How does a small helical protein grip a surface made largely of loops, where exposed backbone and hydrophobic side chains lie among charged groups? That is the problem this site on cellulose synthase poses for a 79-residue minibinder. All structures and binding outcomes described here come from computational prediction, and none from measurement.

The target sequence, possibly a single domain of the protein: MTSFDPSTLFRARGCSRQWLGFVRALAEEFAAELPEHELATLMARIGRRFAHRHPIGECVALGEVETAANRIWGEVEWGQCRMEEQAGSVEITHAAPPLAVALTGMDWSDGFLAGVYEGWFQQLGMLAGLAVNAERPPAPDLRRLRLARAV

The starting binder: RRRRRRRRRRRFFIALNIKFLEEDPDVDPEVVEFLKELLEEERDEDDELFRSIFELILDGGDNATLEEVRALVERVRRR

This is the structural model for those sequences.
Amino acid sequence: MTSFDPSTLFRARGCSRQWLGFVRALAEEFAAELPEHELATLMARIGRRFAHRHPIGECVALGEVETAANRIWGEVEWGQCRMEEQAGSVEITHAAPPLAVALTGMDWSDGFLAGVYEGWFQQLGMLAGLAVNAERPPAPDLRRLRLARAV
Amino acid sequence: RRRRRRRRRRRFFIALNIKFLEEDPDVDPEVVEFLKELLEEERDEDDELFRSIFELILDGGDNATLEEVRALVERVRRR
């Protein structure tokens, strides 16, 4: 296939030149000093802090959660998400996050998105025994996360 | 209208939590069925009741029995 890849387009527009070099240097310094599981935990804490500063609001259905999340993502230019209820879980797909461009190859950085969604679901009444975890990305500019029972 | 929307919000998140419990093999299916019946009763302000039930089921890895859940419901609903 030789056609233009839409994920490449999103990647090209995903992070401001003004910040990109700084963000990468910061992330590289963290990666040099901490093991990956600690980095993922740190990113999740940062994500929960982001969710606190950008509260999701009142939602009465998963579609409303998706809409509210996408309003916030649109305001900060962080892509968009889709949420799908499955048996025993909620699957979250996040398209075109600047994180995918800025921190390519740093899988632990997906912990940020996991933390944001977890923080929002906690605001909505999620049980303490549930968690949002990042899964293997389905594509370079896509991220997959899952709300489910913590094992 | 505000009460109706608030009731729908409570029902949605409680139902979602019950679905997560239904997929857990350590949770007694009779408890899950009882919770579904309890939710269908649509009593106002049962949020504290459901939160207490969910905490009982998830606490310490113990499997709550139907008898224990029924006893909790009776205790909380006694006014």

Each variant mutates the baseline, meaning the best binder so far, which is initially the starting design.

What does Phe12His/Lys19Ile/Leu21Gln do to the binder? It is predicted to impair binding. In the baseline, Phe12 rests against target Val60, Ala61 and Leu62, Lys19 forms a salt bridge with target Glu85, and Leu21 grazes target Arg149. The model cannot place the variant reliably. Lost hydrophobic packing and lost charge pairing are both plausible causes.

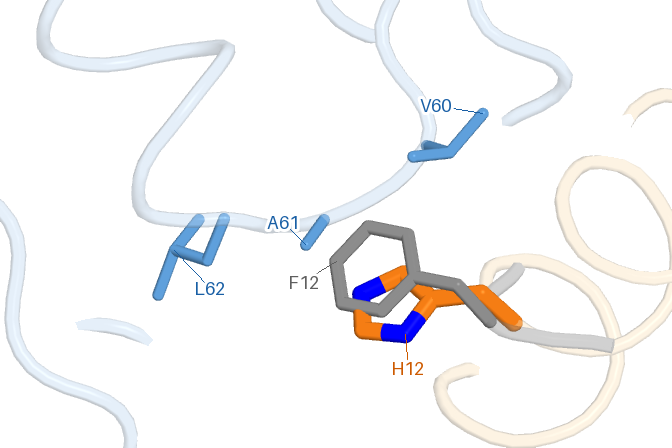
Phe12His is shown beside target Val60, Ala61 and Leu62, with the old side chain gray, the new one orange and the target's residues blue. In every panel, a dashed line is a polar contact in that particular model; the text counts only contacts that most of the models share.

How does Asn17Arg/Phe20Ser fare? It scores below the baseline. Binder Asn17 originally meets target Leu127, while Phe20 lies against target Gly88, Ser89, Leu130 and Leu147. The variant's position is uncertain. Serine probably cannot fill the ring's space, though the bulky arginine may also interfere.

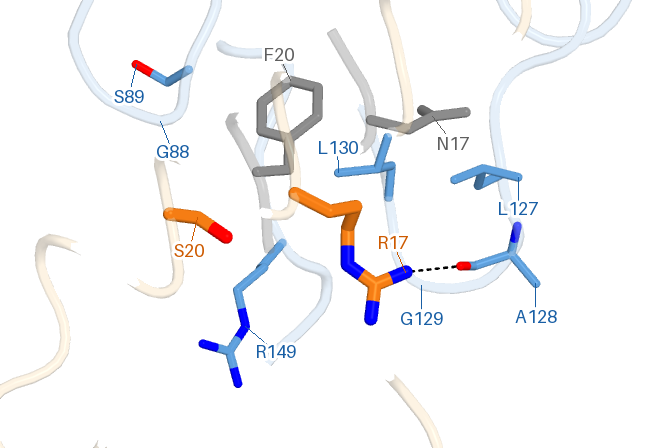
Phe20Ser and Asn17Arg appear with target Gly88, Ser89, Leu127 and Leu130.

What follows from Lys19His alone? The design is less likely to bind, by the model, and has no dependable bound arrangement. Histidine is shorter than lysine and mostly uncharged at neutral pH, which suggests that the original salt bridge to target Glu85 matters.

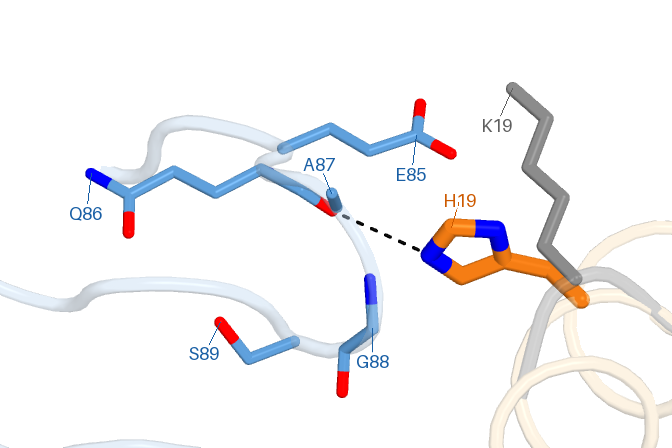
Lys19His is shown with the target stretch from Glu85 to Ser89.

Where does Phe12Pro/Phe20Asp/Leu58Tyr stand? It is computed to be unfavorable, with no trustworthy placement. The binder gives up the rings facing target Val60 and Leu130, plus a leucine that brushes target Arg149. Proline tends to break helices and aspartate is costly to bury, so either could contribute.

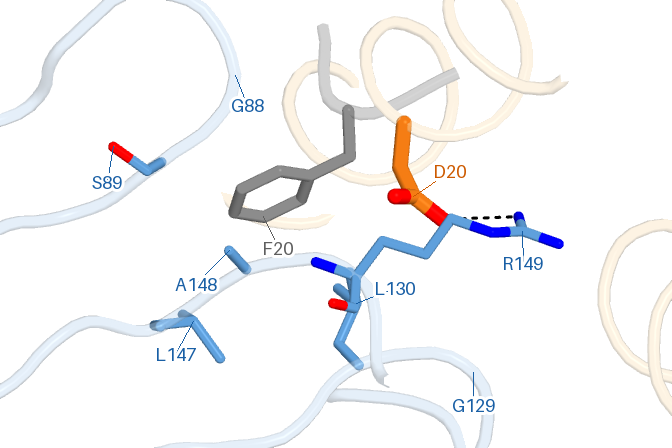
Phe20Asp is drawn with target Gly88, Ser89, Leu130 and Leu147.

What is the effect of Arg5Lys/Leu16Ala/Phe20Ser? The modelled interface deteriorates. Binder Arg5 originally pairs with target Glu64, and Leu16 lightly touches target Glu85 and Val90. The new contacts cannot be read with confidence. Losing binder Phe20 is again a suspect, although it is not tested alone.

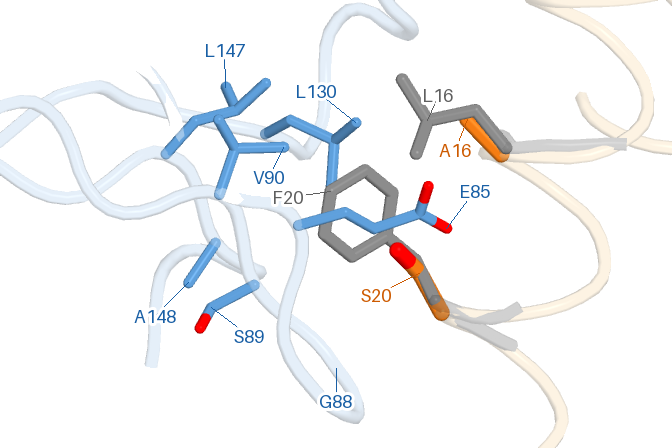
Phe20Ser and Leu16Ala, with the variant laid onto the earlier design's pose, are shown near target Glu85, Val90, Leu130 and Leu147.

How does Asn17Ser compare? It scores about level with the starting design, which remains the baseline. Asparagine's packing against target Leu127 gives way to faint contact with Leu127 and Leu130, while binder Phe13 picks up target Met126. The asparagine appears dispensable.

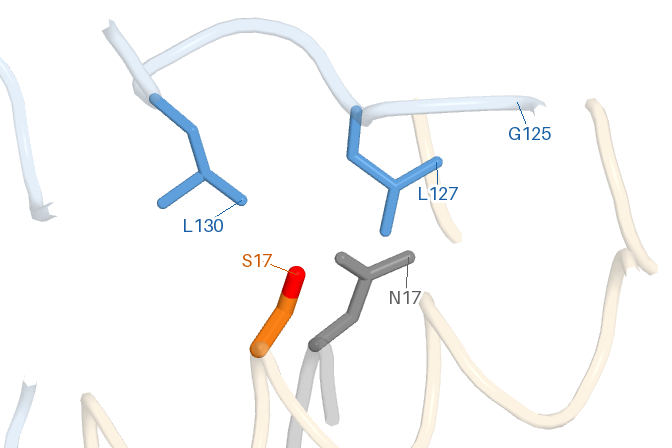
Asn17Ser appears beside target Gly125, Leu127 and Leu130.

What happens with Arg9Gln? It is predicted to improve binding greatly and becomes the baseline. Arginine at this first-helix position only skims target Glu58, Cys59 and Val60. Glutamine hydrogen-bonds to the backbone of target Cys59 and nestles against Cys59 and Leu124. Its shorter, neutral side chain seems well matched to the exposed loop backbone.

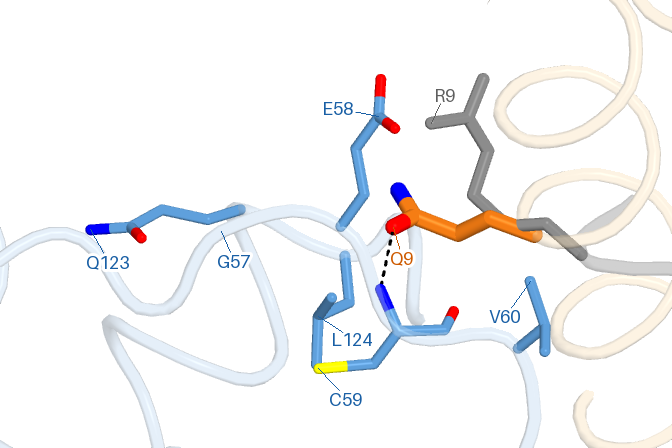
Arg9Gln is shown with target Glu58, Cys59, Val60 and Leu124.

How does the model judge Phe13Met/Glu45Asp/Leu58His? The variant scores far above the baseline and replaces it. Binder Met13 keeps phenylalanine's contacts with target Phe121 and Leu124 and adds Gly125 and Met126, perhaps because a flexible chain follows the surface better. In the binder's third helix, His58 meets target Ala128 and Gly129, where leucine met Leu127. Binder position 45 makes no steady contact either way.

Elsewhere, binder Phe12 gains target Val65, binder Leu16 gains target Val90, and binder Asn17 shifts from target Leu127 to Leu130. No single mutation can take the credit.

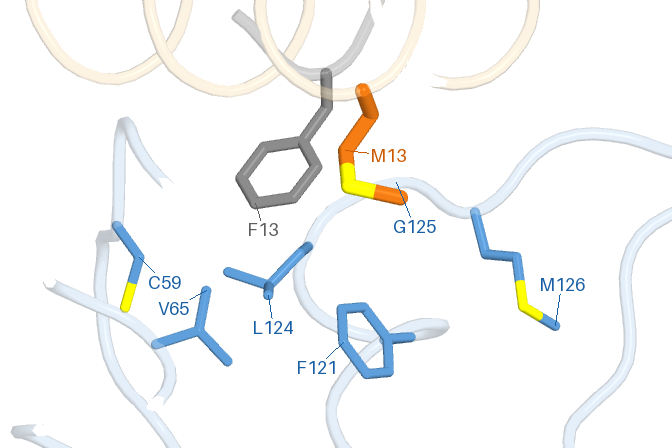
Phe13Met is drawn among target Phe121, Leu124, Gly125 and Met126.

What does Asp62Asn change? Predicted binding is essentially unchanged, and the mutation is not kept. This binder loop residue trades a salt bridge with target Arg149 for a hydrogen bond, so its charge seems unnecessary.

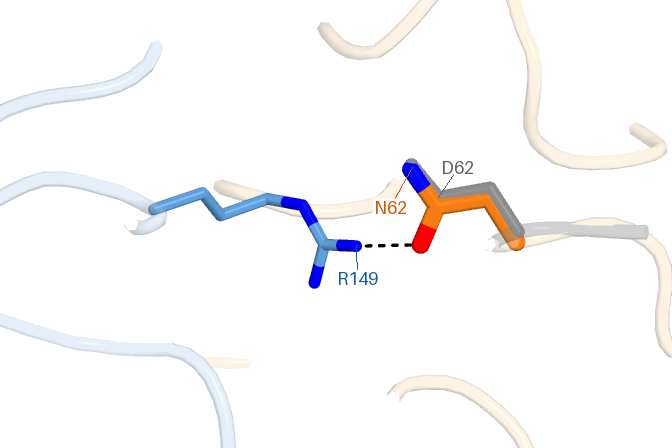
Asp62Asn is shown with target Arg149.

What comes of Gln9Tyr/Phe12Leu/Met13Ile? The modelled interface deteriorates sharply. Tyrosine lies against target Glu58, Cys59 and Leu124 but lacks glutamine's backbone hydrogen bond. Leucine holds target Val60 and Ala61 without reaching Leu62 or Val65, and binder Arg8 loses target Val60. Isoleucine retains methionine's partners, so the contacts point more toward binder positions 9 and 12.

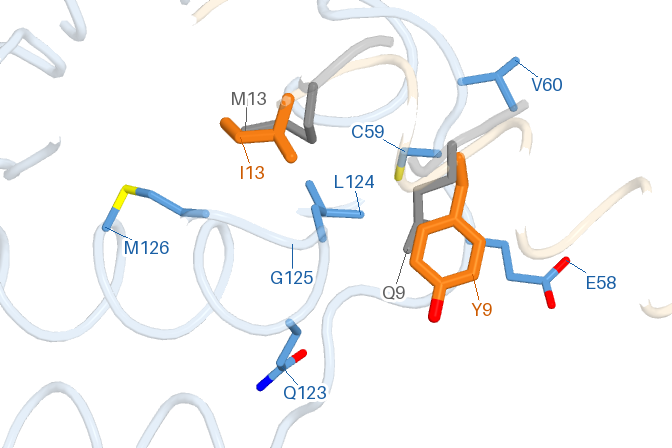
Gln9Tyr and Met13Ile appear with target Glu58, Cys59, Leu124 and Met126.

How does Leu21Glu/His58Leu perform? It is computed to be unfavorable. Glutamate preserves leucine's contact with target Arg149 and even adds a salt bridge. However, binder position 58 loses target Ala128, keeping only Gly129, and binder Arg6 loses its bridge to target Glu58. The new ion pair may be worth less than these losses.

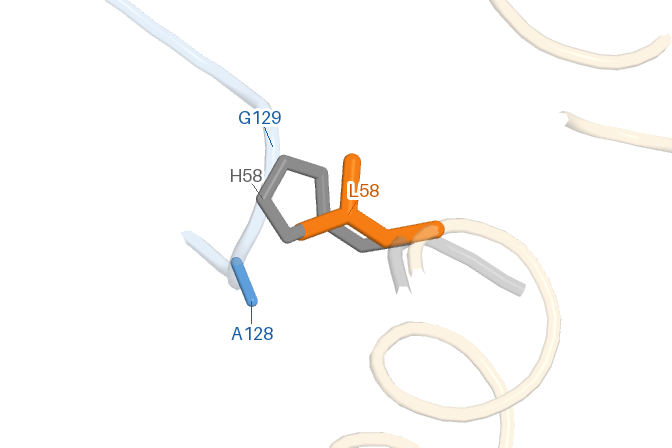
His58Leu is shown beside target Ala128 and Gly129.

What about Gln9Arg/Asp26Asn/Arg43Gly? This variant is less likely to bind, by the model. The restored arginine touches target Val60 and pairs with Glu58, but the backbone bond to target Cys59 disappears, as does binder Arg6's bridge to Glu58. Binder loop positions 26 and 43 have no lasting target contact, so the result fits the earlier preference for glutamine.

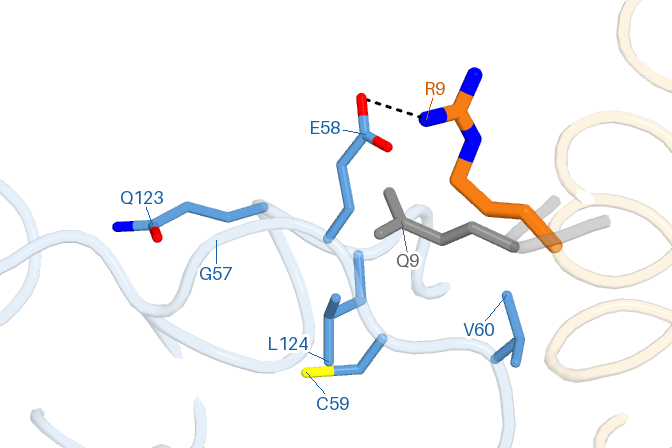
Gln9Arg is drawn with target Glu58, Cys59, Val60 and Leu124.

Where does Asp46Ala/Asp47Tyr/Asp59Glu land? It scores above the baseline and is carried forward. None of these third-helix aspartates steadily touches the target, nor do the new Ala46 and Glu59. Tyr47, however, hydrogen-bonds to the backbone of target Gly125 and lies against Gly125 and Leu127. Binder Arg51 also reaches target Leu127, and binder Asn17 bonds to the backbone of target Ala128, although binder Arg6 loses target Glu58. The tyrosine's reach is a likely explanation, but it is not isolated.

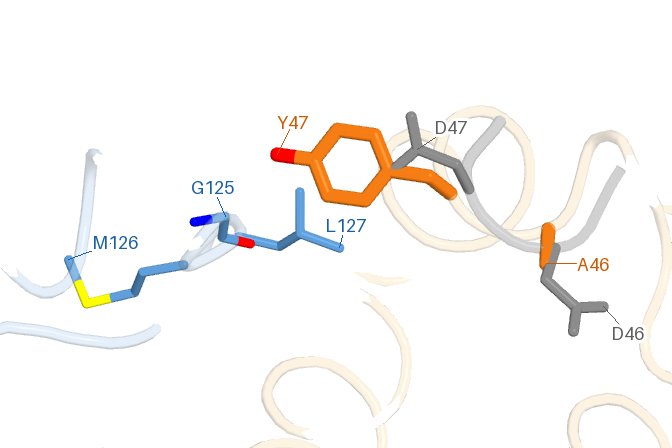
Asp47Tyr and Asp46Ala are shown with target Gly125, Met126 and Leu127.

What results from Arg5Tyr/Phe20Lys/Leu21Tyr? It is predicted to impair binding severely. Lysine pairs with target Glu85 and bonds to the backbone of Gln86 and Ser89, yet gives up phenylalanine's packing against target Leu147, Ala148 and Arg149. Binder Tyr5 replaces salt bridges to target Glu58 and Glu64 with a hydrogen bond to Glu64, while Tyr21 stays against target Arg149. Binder Gln9 also loses a backbone bond to target Leu124. The new polar contacts apparently cannot repay what is lost.

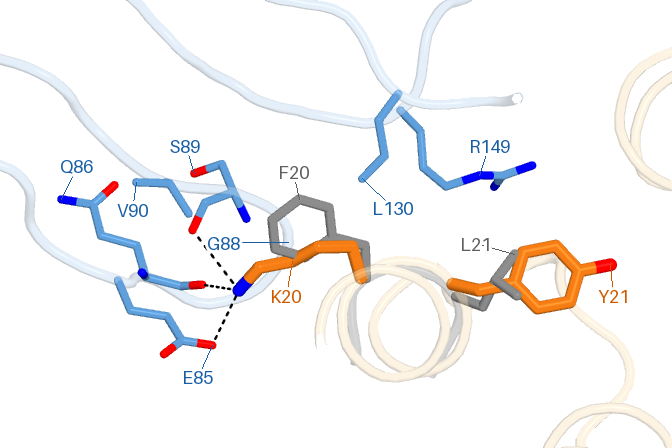
Phe20Lys and Leu21Tyr appear with target Glu85, Gln86, Ser89, Leu130 and Arg149.

How does Lys19Leu/Leu21Ile/Glu55Tyr turn out? It scores far below the baseline. Leucine cannot form lysine's salt bridge and hardly reaches target Glu85. Isoleucine still meets target Arg149, tyrosine drops a marginal contact with target Ala128, and binder Asn17 loses its bond to that residue. Given Lys19His, the missing positive charge is a probable contributor.

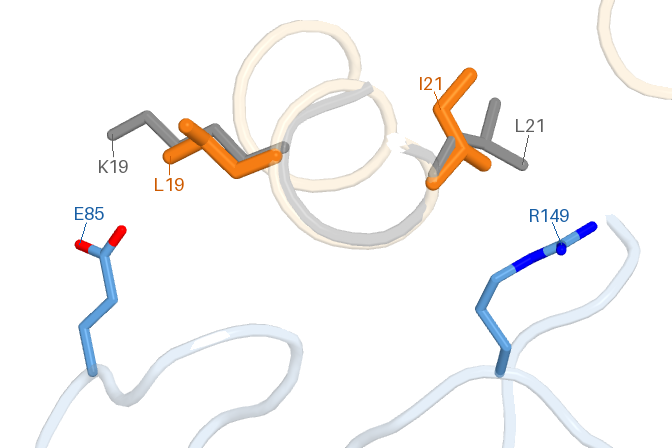
Leu21Ile and Lys19Leu are shown with target Glu85 and Arg149.

What is the outcome of Arg2His? It is computed to be neutral, and the baseline stands. Both side chains merely graze target Glu58, which suggests that this binder position contributes little.

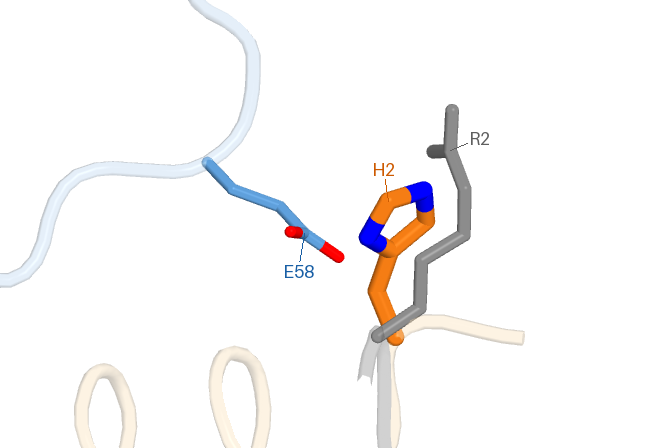
Arg2His is drawn near target Glu58.

How does the binder respond to Arg8Val/Met13Ile/Glu23Asp? By the model, it becomes less likely to bind. Valine keeps arginine's contact with target Val60, and aspartate keeps target Ala87 and Gly88 while adding a backbone bond to Gly88. Isoleucine loses target Phe121 and Met126, and binder Asn17 loses its bond to target Ala128. The branched side chain may fit less reliably than methionine, though it retains those contacts in Gln9Tyr/Phe12Leu/Met13Ile.

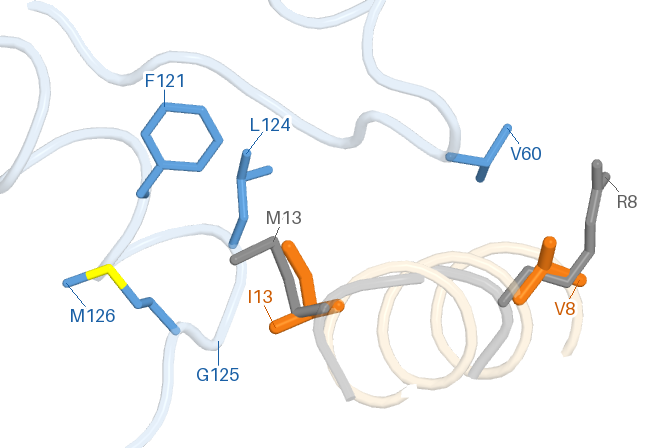
Met13Ile and Arg8Val appear with target Val60, Phe121, Leu124 and Met126.

What does Asn17Ala/Leu21Ala do? The modelled interface improves, and both mutations are kept. Binder position 17 exchanges its bond to target Ala128 and its contact with Leu130 for packing against Leu127, while position 21 nearly lets go of target Arg149. Meanwhile, binder Ile14, Phe20 and Asp24 gain packing against target Leu127, Val90 and Arg149, respectively. Small, helix-favoring alanines may let their neighbors settle closer.

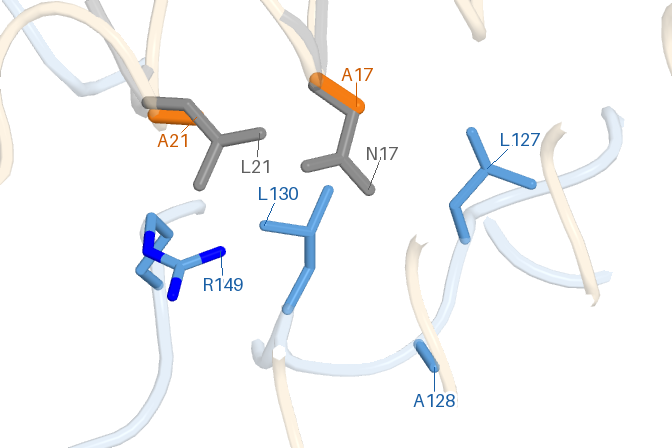
Asn17Ala and Leu21Ala are shown with target Leu127, Ala128, Leu130 and Arg149.

This last variant is the best overall and, by the model, far more likely to bind than the starting design, with a confidently predicted interface. It carries Arg9Gln/Phe13Met/Asn17Ala/Leu21Ala/Glu45Asp/Asp46Ala/Asp47Tyr/Leu58His/Asp59Glu.

Its sequence: RRRRRRRRQRRFMIALAIKFAEEDPDVDPEVVEFLKELLEEERDDAYELFRSIFELIHEGGDNATLEEVRALVERVRRR

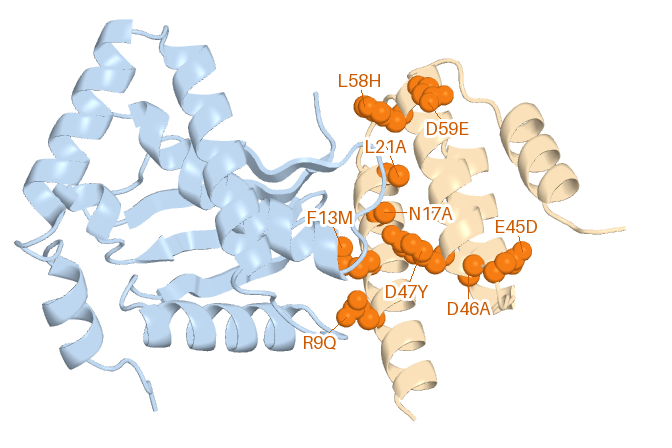
The final complex shows the target in pale blue and the binder in pale orange, with side chains that differ from the start as orange spheres.

The predictions favor a binder whose first helix carries most of the interface through hydrophobic side chains: an aromatic ring at 12 against target Val60, Ala61, Leu62 and Val65, a flexible methionine at 13 against target Phe121 and Leu124 through Met126, and another ring at 20 against target Val90, Leu130 and Leu147. Alanines at 17 and 21 are favored as a pair. Exposed target backbone is well served by binder Gln9, which bonds to target Cys59 and Leu124, and apparently by Tyr47, which joins binder Phe54 and His58 in covering the target loop from Gly125 to Gly129. Binder Lys19 supplies a positive charge for target Glu85, while binder Arg5 and Asp24 pair with target Glu64 and Arg149.

The same predictions argue against replacing the rings at binder positions 12 and 20, removing the charge at 19, or placing arginine or tyrosine at 9, and more tentatively against isoleucine at 13 or leucine at 58. Much of this evidence comes from combined mutations, but it repeatedly disfavors gaining a salt bridge at the cost of close packing or a backbone hydrogen bond.